The target is YafY, a putative bacterial DNA-binding transcriptional regulator.

Target sequence: MNRLFEIVYVLLSKGRVTAKELSERFEVSQRTIYRDIDALSIAGIPVYTEKGKGGGISLLPEFTLSQSLLTEQEQEEIISALQALEAVKPKETTKALTKLSAVFSRKAVNWIDVDFSDWSRGDNKLFSKLKTAIFDKIVVVFDYYSTKGEKTNRNVEPIQLFFKHRAWYLKGFCLSRLDIRLFKLTRMENLILTELGFTERNFSTILFESSQDEKNNNYIKLEVKILSEMAYRVYDEFEPQNIKKLMDGNFIATVVFPEDGWVYGYIMSFGEYIEVLEPLHIREIIQEKLDKALKKYI

Starting minibinder sequence: SELERRITQAAQIMFYLQMIMHELQEAIDEFEAEGDPGNKFVIEYLKMNYRNLARTLDRQSRLKQELIEELRASQ

The predicted pose of the binder on its target:
């Protein structure tokens, strides 16, 4: 491990060196040096070699690290550490450290792919607790409502939050079911972080609930007309390239969905401000549901 | 391939964090070996930086493992 670090320091400070130079420096065979270069490449360090006169081993000059993996505070702490070393280390080492600071470009992006400001009115304690539990590997306990409405208490090793089908889900290992499960956040109540830690499990099994929903689903291309009164939902819920604003201020929106009960409920959530234009069978289904709903009020 | 790219980037970050932490530890060891009380604040400053990077390294390790598991689930 330390030889790999030293190789990278040499490449950062000197630019290009030969395997012979490195083998003499570290008192190992040239074959060992090439194995080390392979190990650096496998670790994602952008080393390359050129054969022939004037060739050697170097780092690619254009690599940068994604800022989406580091927080702004973490980037500032890395730069602070490099500055501390520059203040106390010999000038030759400082040259390499200065080049290393350029590797850490400053742009923090949350590794969760969605802006949480949409939850900003309330104290978002559920999300904050789950974030803590995922990062610190803490078992959580919560009440959960199944699709059948049954309330159960779940002990879960939380793995990840993600946004799918316009809802937030927790992916976690359910200790009562002894498998990985997806839990819709809106169905969770009374979440508590326990004092129990867990270690990450090695899973090779694809999560069957998510996979089954994606396989062999009947997808529909839905075209709807939405009145201007719901403009805020149109811009919030549809991709810009799928929105056509009409001269009267109303919208035509298109989207592809798997055909299930969710899509009917989603359409009906717009109330009187939406019309399904295509496909005809969805238009007819919505008509039937609205007719039945109307009859309850007559 | 986006998951593979992010896994590679996490590994890169961890490698460079370990390099920086190694240099911090060497500097700490050198100042402690001198035994000069005047180095007390420099030593404390270097140790603070080491601890900050150790937390980041731990978080990157957990993130990398999560990405690997997500990649396996997508296969």

All structures and binding effects described here come from computation, not from measurement.

## Step 1: R5A+Y16W+E70L

On binder helix 1, Y16 lies against target I45, L100, V103 and F104, and R5 grazes target S66. E70, on helix 2, makes no lasting contact. Would R5A+Y16W+E70L be expected to bind more weakly or more strongly than the parent sequence, the best design so far?

Prediction: Probably neither, so the parent stays. The binder shifts, and W16 adds target V8, F63 and L65, while A5 and L70 have no steady partners. This hydrophobic patch seems to accept a larger ring.

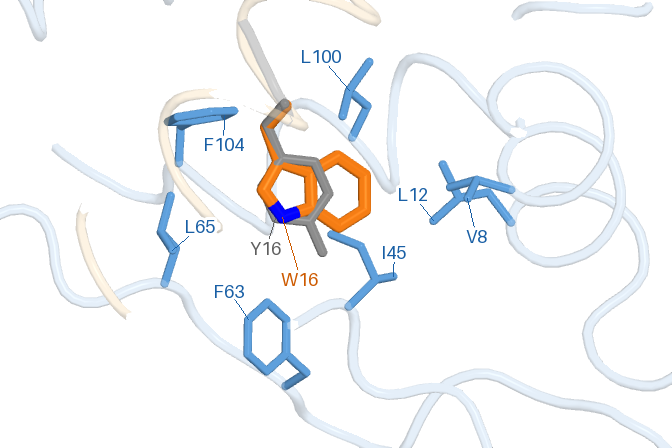
Y16W, with the old side chain gray, the new one orange, and target residues including I45, F63 and F104 blue. Only one of the repeated predictions is pictured each time, with dashes for its possible hydrogen bonds; only those that persist from model to model count as bonds in the text.

## Step 2: H22Y

H22, on binder helix 1, rests on target F5. True or false: the H22Y variant is predicted to bind less tightly than the parent sequence.

Prediction: False; binding is roughly equal, and the swap is dropped. Y22 keeps target F5 and hydrogen-bonds to target N2, perhaps merely replacing a bond to water.

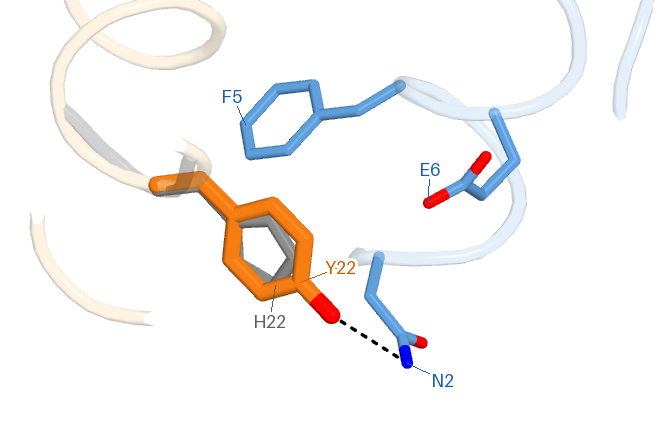
H22Y beside target N2, F5 and E6.

## Step 3: I13F+T56S+E69K

Binder I13, on helix 1, meets target L65, L69 and L70. On helix 2, T56 touches target E74, while binder E69 has no stable partner. Does I13F+T56S+E69K improve predicted binding?

Prediction: No, it's roughly neutral, and the parent stands. F13 keeps the leucines and adds target S66, S56 hydrogen-bonds to target E77, and K69 stays free. The binder moves and loses packing elsewhere on helix 1, which may cancel the gains.

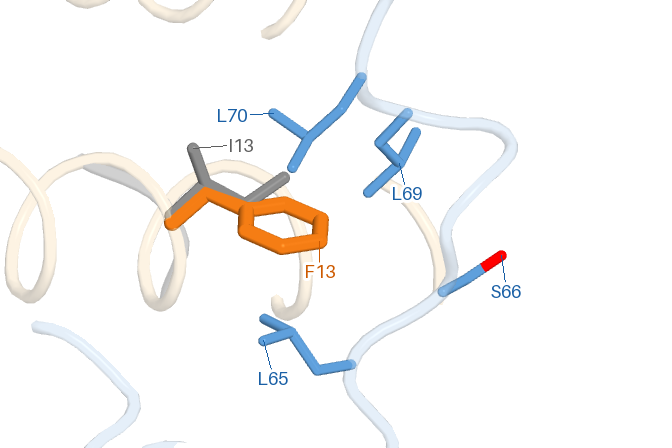
I13F among target L65, S66, L69 and L70.

## Step 4: L24F+E26W+F31W

Along binder helix 1, L24 touches target L85, E26 forms a salt bridge with target K89, and F31 covers target V88. Suppose you are deciding whether to order L24F+E26W+F31W. Is it expected to bind better or worse than the parent sequence?

Prediction: Neither, it's about the same, and is set aside. F24 adds target A81 and A84, but both tryptophans only brush the surface. Extra packing plausibly offsets the lost salt bridge.

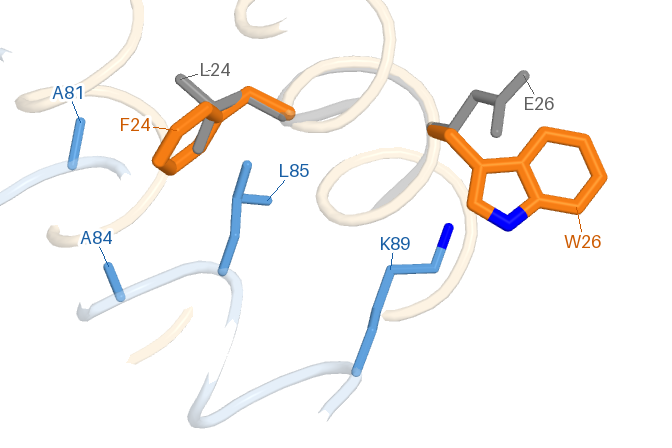
L24F and E26W with target A81, A84, L85 and K89.

## Step 5: Q18W

Q18, on binder helix 1, leans on target F5. Would modelled binding be weaker or stronger with Q18W?

Prediction: Probably neither; it is roughly equal, and Q18 stays. W18 still touches only target F5, so the large ring apparently finds little more to bury.

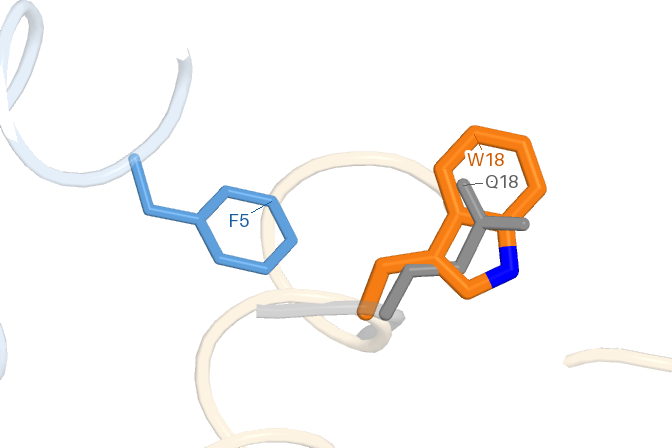
Q18W next to target F5.

## Step 6: N39Y

N39, on binder helix 2, has no consistent contact with the target. True or false: N39Y loosens predicted binding.

Prediction: False; binding is about level, and the parent is unchanged. Y39 also finds no steady partner, which probably explains the indifference.

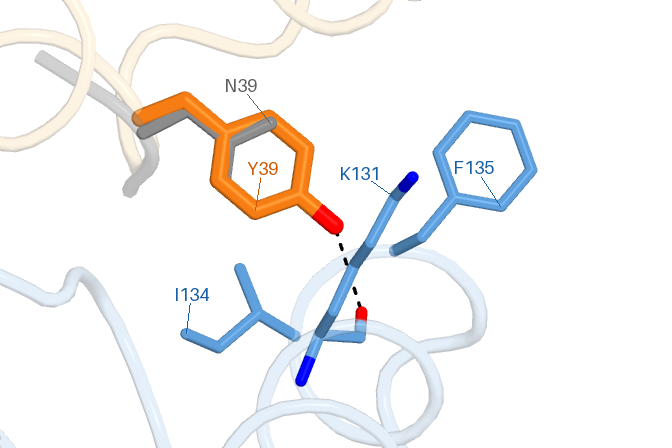
N39Y with target K131, I134 and F135.

## Step 7: E23K

Binder E23, on helix 1, lies against target Y9, L85 and K89. It pairs with that lysine's charge but also sits near the target's acidic E6. Does E23K improve computed binding?

Prediction: Yes, and this variant becomes the parent sequence. K23 forms a salt bridge with target E6 while keeping Y9 and L85. Binder E30 now pairs with target K89, and binder F31 reaches target R166. The likely benefit is that repulsion becomes attraction while another glutamate serves K89.

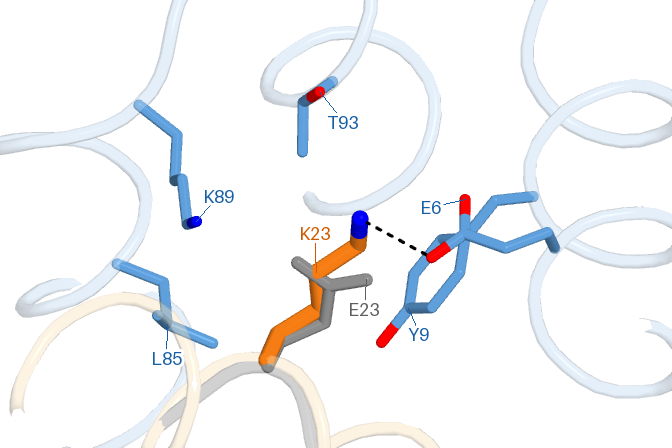
E23K amid target E6, Y9, L85 and K89.

## Step 8: M19Y

M19, on binder helix 1, nestles against target F5, V8 and Y9, with a backbone hydrogen bond to Y9. Before ordering M19Y, should you expect better or worse binding than from the parent sequence?

Prediction: Worse; binding drops, so M19 stays. Y19 reaches target L100 but loses V8 and the hydrogen bond, and binder K23 slips off target Y9. A rigid, bulky ring probably fits this space less well than flexible methionine.

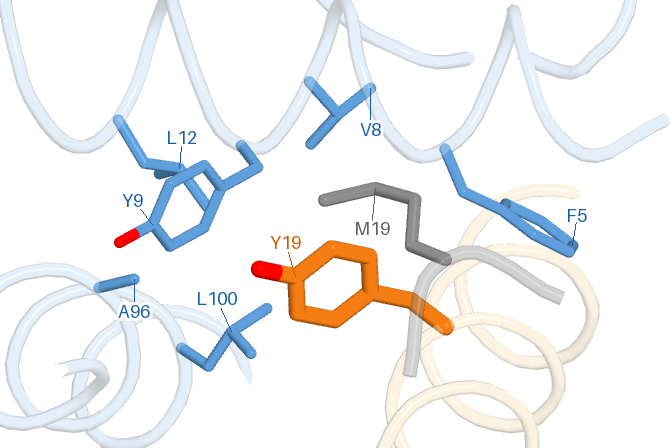
M19Y among target F5, V8, Y9 and L100.

## Step 9: V42I

V42, on binder helix 2, touches target F163. Would the V42I variant be modelled as weaker or stronger than the parent sequence?

Prediction: Probably neither, and it is not kept. I42 meets target V88 and W168 instead, apparently an even trade of hydrophobic surfaces.

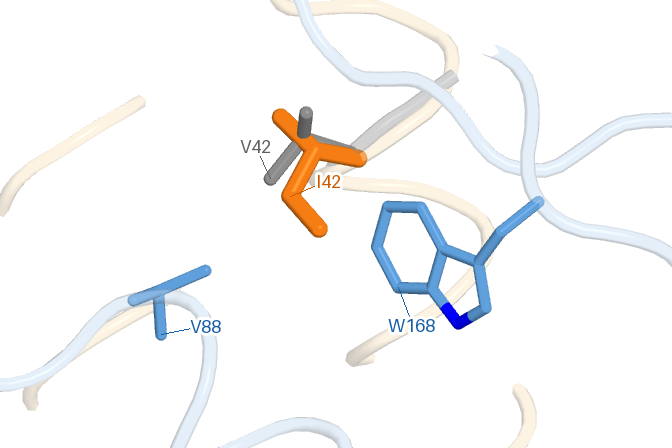
V42I beside target V88 and W168.

## Step 10: H22F+K23E+Q60M

In the parent, H22 touches target N2 and F5, K23 pairs with target E6, and Q60, on helix 2, hydrogen-bonds to the backbone of target L69. True or false: H22F+K23E+Q60M is predicted to bind less tightly.

Prediction: True, and the swaps are discarded. F22 keeps the same neighbors, M60 trades the hydrogen bond for packing against target L69 and L70, and E23 replaces binder E30 at target K89. Undoing step 7 is the likeliest cause, though the other swaps may contribute.

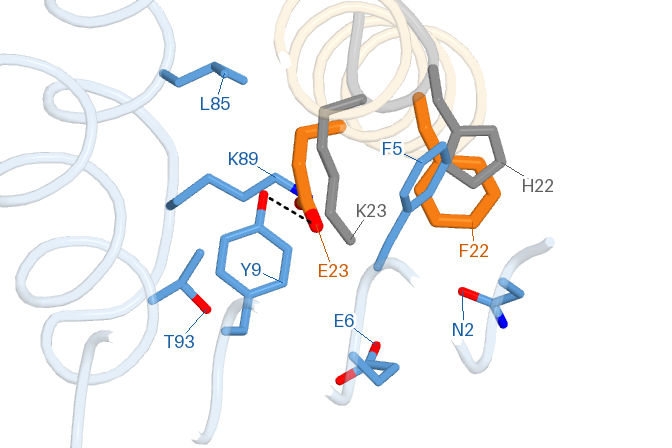
K23E and H22F with target N2, F5, E6 and K89.

## Step 11: M19L+A27E+V42L

Binder M19 sits against target F5, V8 and Y9. A27, also on helix 1, skims target L85, V88 and K89, while binder V42 touches target F163. Does M19L+A27E+V42L improve predicted binding?

Prediction: No, it's roughly neutral, so the parent remains. L19 keeps target F5 and V8, and L42 moves to target V88. E27 forms a salt bridge with target K89, but binder E26 and E30 lose theirs, suggesting that the lysine just changes partners.

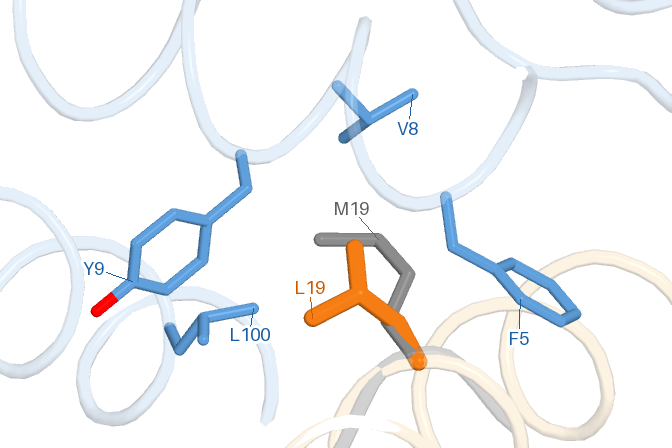
M19L among target F5, V8, Y9 and L100.

## Step 12: F15Y

F15, on binder helix 1, is surrounded by target L4, F5, V8, L40, A43 and I45. If you ordered F15Y, would you expect it to bind better or worse than the parent sequence?

Prediction: Worse; binding falls, and F15 is retained. Y15 hydrogen-bonds to the backbone of target L4 but loses V8 and A43. Fitting a hydroxyl into this nonpolar pocket probably costs more than the bond repays.

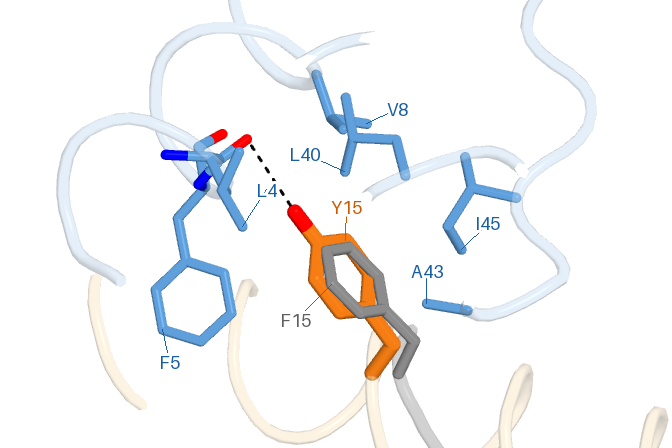
F15Y with target L4, F5, V8, L40, A43 and I45.

## Step 13: L17M+R59A+L63N

Binder L17, on helix 1, touches target I78. On helix 2, R59 pairs with target E74 and hydrogen-bonds to the backbone of target L69, a residue that binder L63 also contacts. Would L17M+R59A+L63N make computed binding weaker or stronger?

Prediction: Weaker, most likely, so the parent stays. M17 holds target I78, but A59 and N63 hardly reach the target. Losing arginine's polar bonds and leucine's packing plausibly explains the drop, though neither is tested alone.

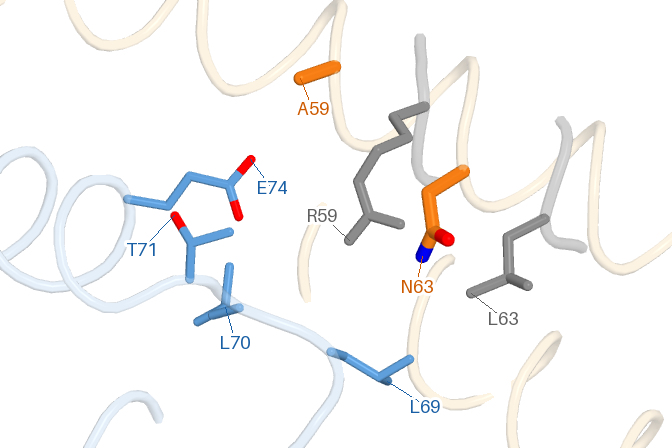
R59A and L63N near target L69, L70 and E74.

## Step 14: T8H+H22Y+N49Q

On binder helix 1, T8 has no regular partner and H22 touches target N2 and F5. N49, on helix 2, hydrogen-bonds to target S80 and the backbone of A81. True or false: T8H+H22Y+N49Q is expected to bind less tightly than the parent sequence.

Prediction: False; it binds more tightly and becomes the new parent. Y22 adds packing and a hydrogen bond with target E6, Q49 keeps the old bonds while settling against target S80, and H8 stays free. H22Y alone is neutral in step 2, so the gain may come from Q49's longer reach or from Y22 acting differently beside binder K23. No single swap can be credited.

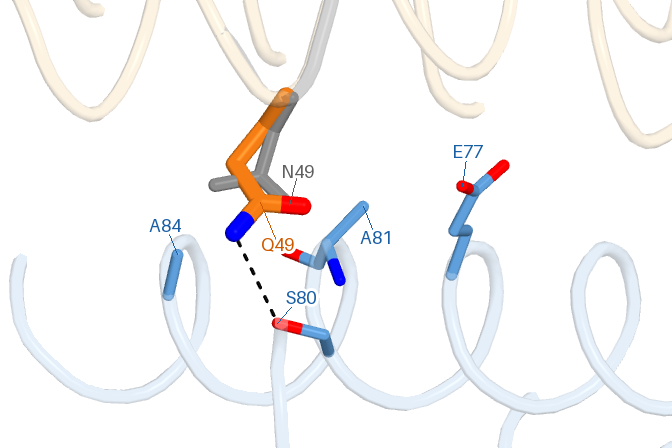
N49Q beside target E77, S80, A81 and A84.

## Step 15: N39Y+Y45V+N52K

On binder helix 2, N39 is unengaged, N52 touches target E77, and Y45 lodges among target A84, F116, W119, F163 and W168. Does N39Y+Y45V+N52K improve modelled binding?

Prediction: No, it makes binding worse and is dropped. Y39 reaches target W119 and K52 keeps target E77, but V45 holds none of tyrosine's contacts. Valine is probably too short for this aromatic cluster, although the other swaps may share the blame.

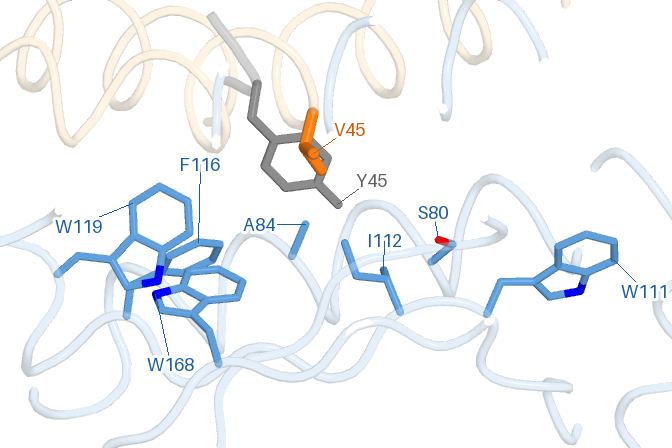
Y45V with target A84, F116, W119 and W168.

## Step 16: I20N+R55Y+R59Q

Binder I20, on helix 1, presses against target L82 and L100. On helix 2, R55 and R59 form salt bridges with target E77 and E74, respectively. You are weighing an order for I20N+R55Y+R59Q. Is its predicted binding better or worse than the parent's?

Prediction: Far worse, and the parent stands. The variant cannot be placed reliably on the target, so no new contacts are available to explain why. A polar amide among leucines and the removal of charge pairs could both be costly.

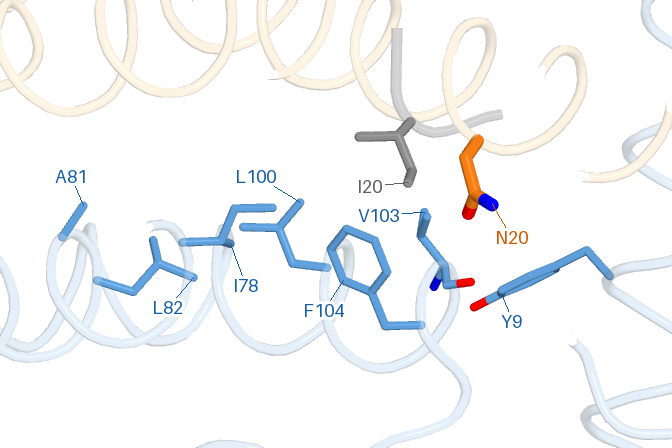
I20N with target I78, L82, L100 and F104.

## Step 17: R6G+K23V+F31M

On binder helix 1, R6 grazes target L69, K23 pairs with target E6, and F31 rests on target V88 and R166. Would R6G+K23V+F31M be expected to bind more weakly or more strongly than the parent sequence?

Prediction: Much more weakly, most likely, so it is discarded. V23 keeps target Y9 and L85 but cannot form the salt bridge, and M31 loses its hold. G6 still skims the target, though glycine may destabilize the helix. These costs may add up.

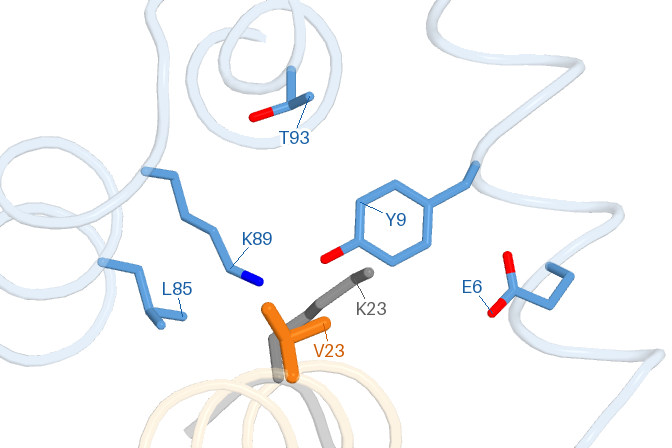
K23V amid target E6, Y9, L85 and K89.

## What the predictions favor

The best design carries E23K from step 7 and T8H+H22Y+N49Q from step 14. It is predicted to bind far better than the starting design, with a confidently modelled interface.

Final sequence: SELERRIHQAAQIMFYLQMIMYKLQEAIDEFEAEGDPGNKFVIEYLKMQYRNLARTLDRQSRLKQELIEELRASQ

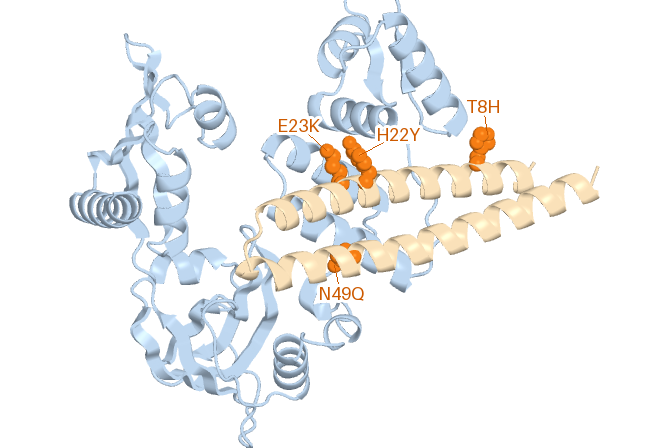
The final complex, with the target pale blue, the binder pale orange, and side chains that differ from the start as orange spheres.

On binder helix 1, the predictions favor a hydrophobic face built from I13, F15, Y16, L17, M19, I20 and L24. Position 15 prefers phenylalanine to tyrosine, and 19 suits methionine or, apparently, leucine. Beside this face, lysine at 23 answers target E6, with binder Y22 bonding to the same residue. Binder E26 and E30 pair with target K89, and binder F31 covers target V88 and R166.

On helix 2, they favor keeping a large aromatic at 45, a hydrogen-bonding amide at 49, arginines at 55 and 59 facing target E77 and E74, and leucine at 63, though this evidence comes from combined swaps.

The changes to avoid are tyrosine at 15 or 19 and, judging from combinations, loss of the positive charge at 23, a polar residue at 20, or a small one at 45 or 59. Simply enlarging side chains at 13, 16, 18 or 24 brings no predicted gain in the variants tried.